The surface that this nanobody covers is largely hydrophobic. Its target, a saccharopine dehydrogenase NADP binding domain-containing protein from Myroides pelagicus, presents leucines, isoleucines and aromatic rings on neighbouring strands, helices and loops, with a few polar residues among them.

Target sequence: MKDNILIIGGYDKVGRIISKHLTAAFAHKVIIAGRNFQKADALASELDHKAIAYSLDISNCTDIALLDKTKLVIMCIDQKDTAFAKLCIQKQVLYLDITANDLFIEQMALLDQEAIDN

Starting nanobody sequence: EVQLVESGGGLVQPGGSLRLSCAASGVTSDIAIMGWFRQAPGKGREFVATHFSILGVSRTNYADSVKGRFTISRDNAGNSVYLQMNSLRAEDTAVYYCLFNTAGRYPDDLSYKYWGQGTQVTVSS

This is the structural model for those sequences.
């Protein structure tokens, strides 16, 4: 029932890297979400539509139904408060916030760029 | 409460080896991003290595200055991370900190990032 992986901000920087790796392992279960649907859809297209693009504004939490089918949320954008994290946990959704690891984010993004250049 | 305990530091000659350990307690999630950072006297904290593990998908990353010399690894239970340091140089002298980031499961525990207290590595003739 709870089978989807929701990656918020999953089309930029580290989120893009995570989206690609998880989609390779979990075809059709990764949802690339954020306010910029065009960027999410571009990445989904790059992944042969094995990931799903989704428009979501977490500052306006109007789509509770999506969380009912979600196992894990990966948060890749900065949050001003913990409201969305608490909603996820209340809905029995695992919540990983990678923005709290700024040094990891910078190094992961740099390593991905270096691998592309070589 | 999550606690991280680093060990394995010490004094070693250039070209020597050390193995650092970081044992995490109180962790209840199989989803983790773990790493090692270091801080030399008078300098900022510097990235050394990461081990990224999410739902069976894993990656390791290293700072350029340690590639080929250092190896990060994780035990089978996922509660400990190790840094094997070979071919040590004077510039590797620093306090080494482990970092552990995990998924939150409870509304009153939203701490996602944990640091150890550090272990000293000194590389000197």
């Amino acid at each position: 029932m709870k089978d989807n992986i929701l990656i918020i901000g999953g089309y930029d920087k580290v989120g893009r890297i995570i989206s690609k790796h998880l989609t390779a392992a979990f075809a059709h279960k990764v949802i690339i979400a954020g306010r910029n649907f065009q960027k999410a859809d571009a990445l989904a297209s790059e992944l042969d539509h094995k990931a799903i693009a989704y428009s979501l504004d977490i500052s306006n939490c109007t789509d509770i139904a999506l969380l009912d089918k979600t196992k894990l949320v990966i948060m890749c954008i900065d949050q001003k408060d913990t409201a969305f994290a608490k909603l996820c946990i209340q809905k029995q959704v695992l919540y990983l916030d990678i923005t709290a690891n700024d040094l990891f984010i910078e190094q992961m993004a740099l390593l991905d760029q270096e691998a592309i250049d070589n | 409460e999550v606690q991280l305990v680093e060990s394995g530091g010490g004094l070693v000659q250039p070209g020597g080896s050390l193995r650092l350990s970081c044992a995490a307690s109180g962790v209840t999630s199989d989803i983790a991003i773990m790493g090692w950072f270091r801080q030399a006297p008078g300098k900022g904290r510097e990235f050394v290595a990461t081990h990224f593990s999410i739902l069976g998908v894993s990656r390791t990353n290293y700072a350029d200055s340690v590639k080929g010399r250092f190896t990060i690894s994780r035990d089978n239970a996922g509660n400990s991370v190790y840094l094997q340091m070979n071919s040590l140089r004077a510039e590797d002298t620093a306090v080494y900190y482990c970092l552990f980031n995990t998924a939150g499961r409870y509304p009153d525990d939203l701490s996602y990032k944990y640091w150890g207290q550090g272990t000293q590595v000194t590389v000197s003739s």

Residues are numbered sequentially along each chain shown, not by an antibody scheme. Every structure and binding effect here is predicted by computation, not measured. Each mutant alters the nanobody and is compared with the working design, meaning the best so far.

## Mutant 1: I31→M

Problem: With I31→M in CDR1, would the binder hold the target more firmly?

Solution: No, it is predicted to hold less firmly. Binder I31 rests against L72 on a target strand, whereas the mutant cannot be placed reliably. Methionine is also hydrophobic, so isoleucine's compact, branched shape may be what suits this spot. We keep I31.

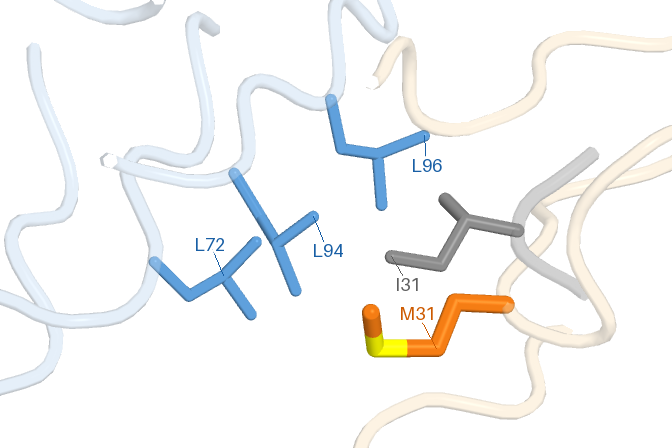
I31→M beside target L72, L94 and L96, with the old side chain gray, the new one orange and target residues blue. Dashes in these pictures mark polar contacts in a single prediction; the text follows the consensus of the predictions, so the two can differ.

## Mutant 2: I33→Q

Problem: Can you say whether the binder attaches better after I33→Q in CDR1?

Solution: It is predicted to attach far less well. Binder I33 lies against the ring of target F104, and with glutamine no dependable complex emerges. A polar amide is probably a poor partner for that nonpolar face. I33 stays.

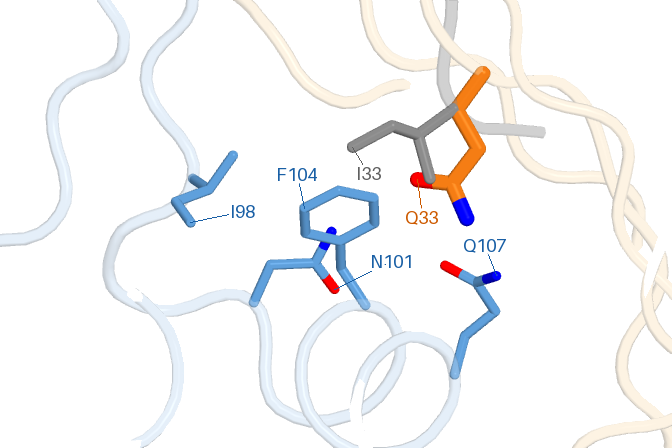
I33→Q near target I98, N101, F104 and Q107.

## Mutant 3: V57→S/R59→Q

Problem: How does the CDR2 mutant V57→S/R59→Q compare with the working design in affinity?

Solution: The predicted affinities match closely. Binder position 57 trades target L22 for F26, while Q59 retains arginine's contact and hydrogen bond with target H21. A neutral amide seems able to serve that histidine too. With no gain, we adopt neither substitution.

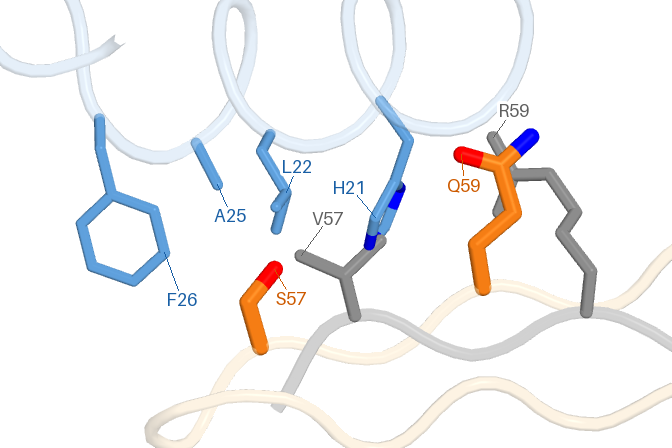
V57→S/R59→Q with target H21, L22, A25 and F26.

## Mutant 4: F52→W

Problem: Would F52→W in CDR2 give the binder a firmer hold?

Solution: Yes, the computed hold is firmer. Binder F52 only grazes target I18, but tryptophan settles against H21 on the same helix. Its larger ring system plausibly spans a gap that phenylalanine leaves open. W52 enters the working design.

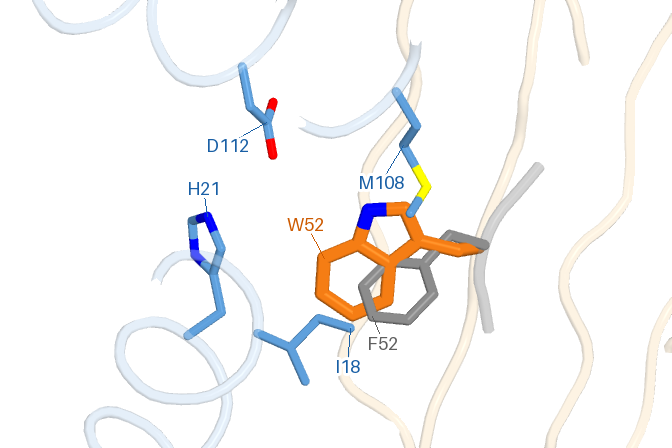
F52→W among target I18, H21, M108 and D112.

## Mutant 5: L55→Y/V57→P

Problem: After L55→Y/V57→P in CDR2, does the binder attach better than before?

Solution: No, it is expected to attach less well. Binder Y55 keeps leucine's contacts with target I5, F26, K71 and L72 and adds a hydrogen bond to the target backbone at D3. Proline, however, gives up target H21 and L22 and merely brushes F26.

The binder also shifts. Its A32 and R59 reach target L96 and A25, respectively, but its W52 loses target H21 and its I54 loses target L22 and I74. Those losses may outweigh the new hydrogen bond. We discard both substitutions.

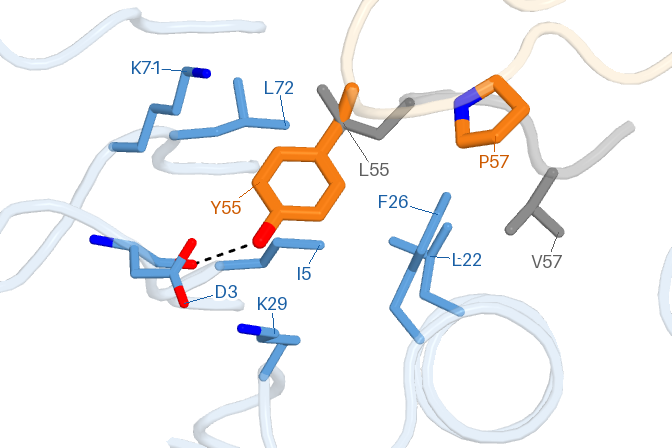
L55→Y/V57→P near target D3, I5, L22, F26, K71 and L72.

## Mutant 6: I54→H/G104→R

Problem: Where does I54→H/G104→R stand in affinity against the working design?

Solution: It falls far short in the prediction. Binder I54 in CDR2 nestles among target L22, I74 and L96, while G104 in CDR3 forms a backbone-to-backbone hydrogen bond with target Y95. The mutant has no trustworthy placement. A polar ring in a hydrophobic cluster or a bulky arginine beside the strand could be responsible, and we cannot separate them. Neither is kept.

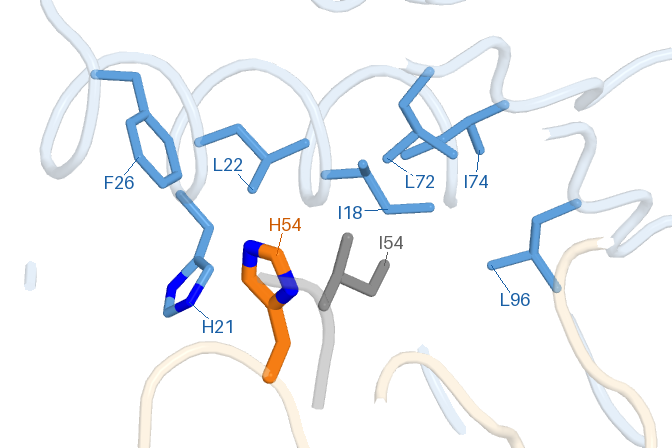
I54→H amid target L22, L72, I74 and L96.

## Mutant 7: I54→F/L99→I

Problem: Suppose the binder carries I54→F/L99→I. Would it grip more tightly?

Solution: No, the modelled grip is weaker. Binder I54 meets target L22, I74 and L96, and L99 in CDR3 meets target F104; the mutant's contacts are too uncertain to read. Both replacements remain hydrophobic, which suggests that shape matters at one or both sites. We retain I54 and L99.

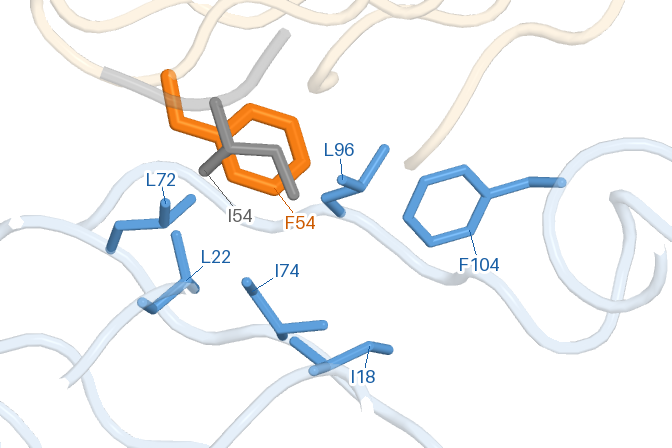
I54→F with target L22, I74, L96 and F104.

## Mutant 8: V57→Q

Problem: Would you say that V57→Q alone makes the binder attach better?

Solution: No, predicted attachment worsens. The binder's valine touches target H21 and L22, whereas glutamine lies against A25 and F26. Binder L110 also loses target I89. The serine mutant leaves target L22 too, without a net penalty, so that loss is an incomplete explanation; glutamine's greater length may matter. V57 remains.

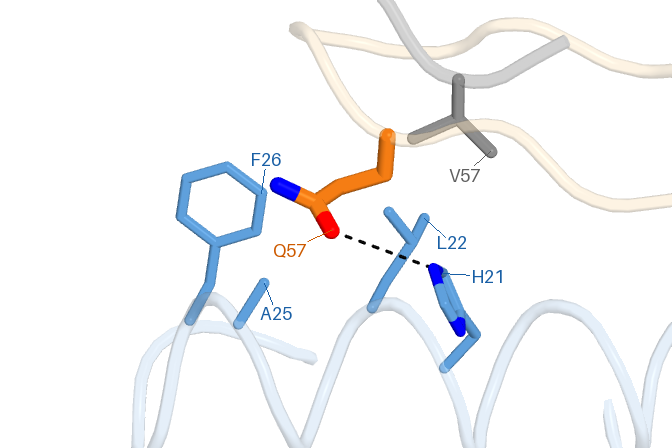
V57→Q beside target H21, L22, A25 and F26.

## Mutant 9: L55→T/S111→F

Problem: How does the affinity of L55→T/S111→F measure up to the working design?

Solution: It is computed to be far lower. Binder L55 contacts target I5, F26, K71 and L72, and S111 in CDR3 hydrogen-bonds to the backbone of target D97. The mutant yields no credible arrangement. Threonine offers less hydrophobic surface and phenylalanine lacks serine's hydroxyl, so either could hurt. Both are dropped.

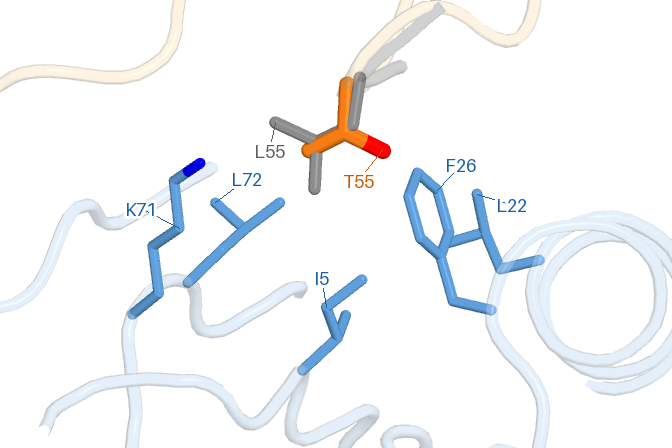
L55→T near target I5, F26, K71 and L72.

## Mutant 10: I33→S/L110→Y

Problem: Given I33→S/L110→Y, would the binder hold on more firmly?

Solution: No, much less firmly, by prediction. In the working design, I33 sits against target L96, I98 and F104, and L110 in CDR3 against target T82, A85 and I89. The new contacts cannot be assigned with confidence. A polar residue at binder position 33 echoes the glutamine mutant, although tyrosine may share the blame. We take neither forward.

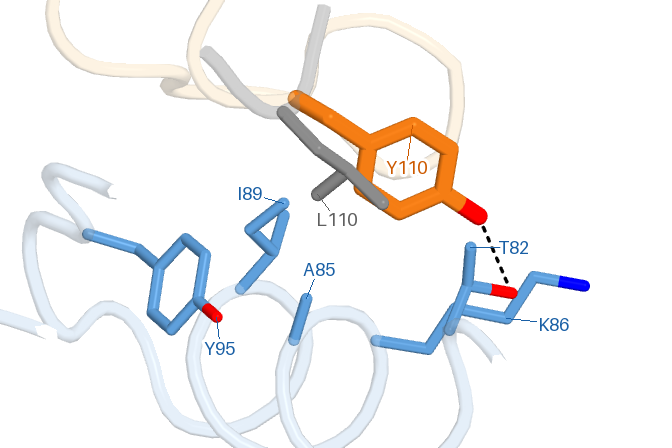
L110→Y with target T82, A85, K86, I89 and Y95.

## Mutant 11: W52→I/L110→Y

Problem: Does the binder attach better once it has W52→I/L110→Y?

Solution: No, it is modelled to attach less well. Binder position 52 exchanges target H21 for M108, and Y110 keeps only target I89. The nanobody shifts, so its I54 loses target I74, its V57 moves from target L22 to A25, and its R45 reaches target L103. Binder D64 also approaches the like-charged target E114. Losing the tryptophan contact plausibly contributes, but is not isolated here. W52 and L110 stay.

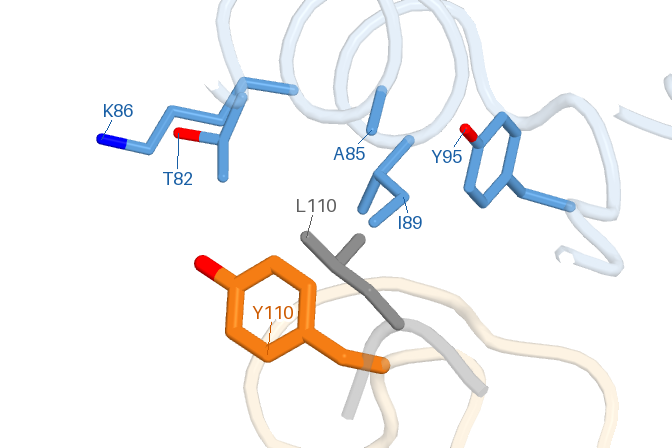
L110→Y in this mutant, near target T82, A85 and I89.

## Mutant 12: G104→V/L110→K

Problem: How would you rank the affinity of the CDR3 mutant G104→V/L110→K against the working design?

Solution: The two are predicted to be about level. Binder V104 preserves the backbone hydrogen bond to target Y95, so that bond does not require glycine. Lysine gives up leucine's contacts with target T82, A85 and I89, and binder S111 loses its hydrogen bond to target D97. The contacts do not explain why this costs so little. The working design is unchanged.

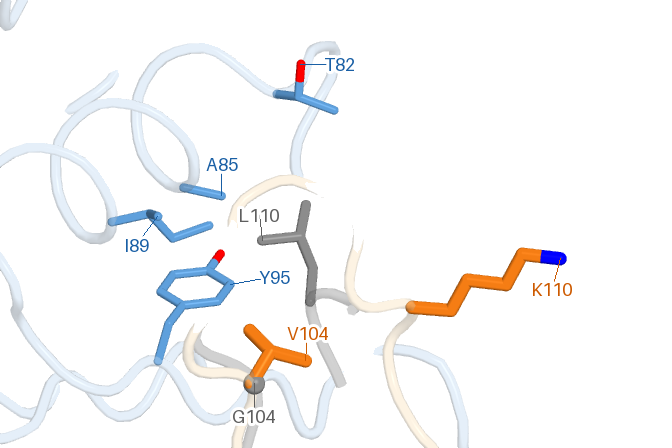
G104→V/L110→K beside target T82, A85, I89 and Y95.

## Mutant 13: T102→I

Problem: Would T102→I in CDR3 tighten the binder's hold?

Solution: No, the expected hold is about as firm as before. Threonine and isoleucine both just skim target L96, so the added hydrophobic surface probably finds little to cover. We keep T102.

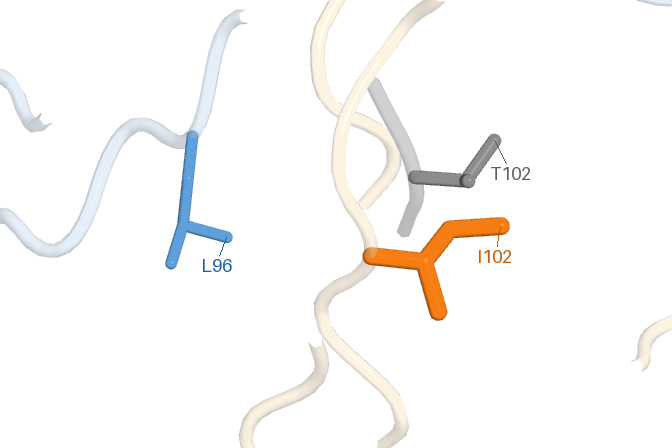
T102→I next to target L96.

## Mutant 14: S58→Q/Y106→S

Problem: Can you tell whether attachment improves after S58→Q/Y106→S?

Solution: Yes, the binder is predicted to attach better. Its position 58 in CDR2 has no lasting target contact before or after, and position 106 in CDR3 only brushes target I89 either way. Binder D64 comes near target E114, an ordinarily unfavorable pairing of negative charges. The contacts leave the gain unexplained. Both substitutions join the working design.

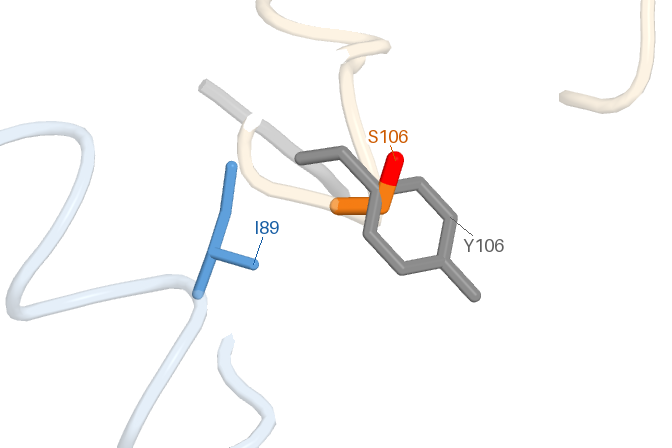
Y106→S next to target I89.

## Mutant 15: D30→I/Y112→R

Problem: In affinity, how does D30→I/Y112→R fare against the working design?

Solution: It comes out ahead in the prediction. Binder D30 in CDR1 has no stable partner, whereas isoleucine lies against target L94. Position 112 in CDR3 makes no persistent contact as either residue. Binder K113 gains target A100, while binder N61 loses target L111. Wider hydrophobic coverage is a reasonable explanation, though we cannot credit either substitution alone. Both carry forward.

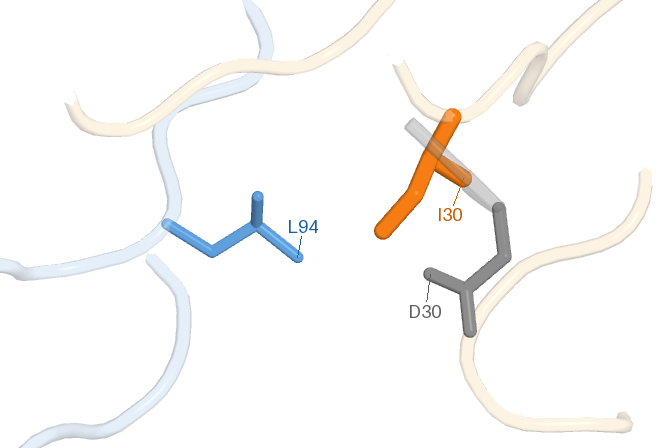
D30→I beside target L94.

## Mutant 16: P107→V

Problem: With P107→V in CDR3, would the target be held more firmly?

Solution: No, about as firmly, as computed. The binder's proline contacts target I89, and valine contacts K86 instead. Binder F37 and L110 lose target L103 and I89, respectively, so these contacts appear to allow some rearrangement. P107 stays.

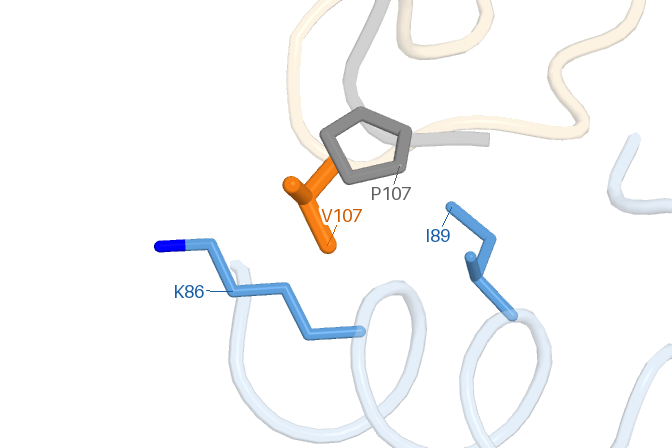
P107→V with target K86 and I89.

## Mutant 17: V57→K/R105→N

Problem: Does V57→K/R105→N leave the binder better attached?

Solution: No, predicted attachment is far poorer. Binder position 57 moves from target L22 to A25 and F26, as it does with glutamine. In CDR3, R105 rests on target L94, but the shorter asparagine only grazes target I89. Binder I54 loses target I74 and L96, and a new hydrogen bond from binder N61 to target D112 apparently cannot offset the lost packing. We keep neither substitution.

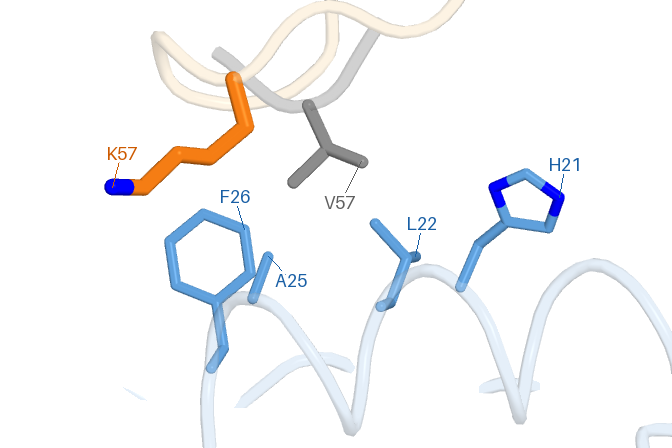
V57→K near target H21, L22, A25 and F26.

## What this target asks of a binder

The best design overall is mutant 15, which carries D30→I/F52→W/S58→Q/Y106→S/Y112→R. It is predicted to bind far better than the starting nanobody, with moderate confidence in its modelled interface.

Final sequence: EVQLVESGGGLVQPGGSLRLSCAASGVTSIIAIMGWFRQAPGKGREFVATHWSILGVQRTNYADSVKGRFTISRDNAGNSVYLQMNSLRAEDTAVYYCLFNTAGRSPDDLSRKYWGQGTQVTVSS

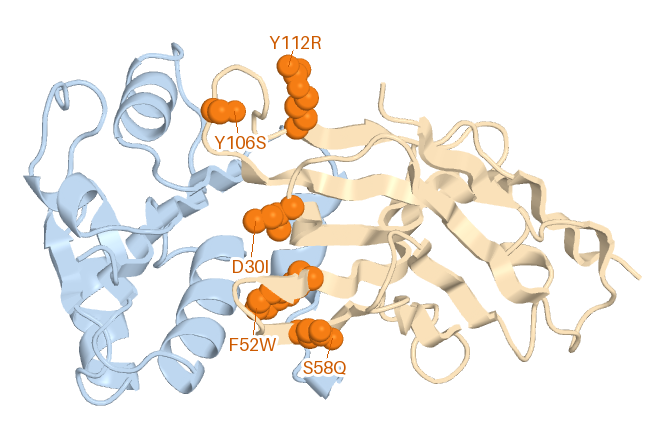
The whole final complex, with the target pale blue, the binder pale orange and side chains that differ from the start as orange spheres.

The predictions favor well-fitted hydrophobic side chains on the binder: I33 against target F104, I54 among target L22, I74 and L96, and L55 against target I5, F26 and L72. They prefer isoleucine to methionine at binder position 31, and a broad tryptophan ring at 52 against target H21. Binder I30 extends the coverage to target L94, though its benefit is seen only together with R112. Binder Q58 and S106 are likewise favored as a pair, for no evident structural reason.

Hydrogen bonds complete the modelled interface, joining binder R59 to target H21, the binder backbone at 104 to that of target Y95, and binder N101, S111 and K113 to the backbone of target D97. Binder positions 102 and 107 tolerate the aliphatic replacements tried.

The predictions argue against polar residues at binder position 33 and long side chains at 57. On the weaker evidence of paired substitutions, they also discourage rings at 54 and swapping L55 for a smaller polar or larger aromatic residue. Above all, they favor keeping the hydrophobic core seated over gaining a hydrogen bond at its edge.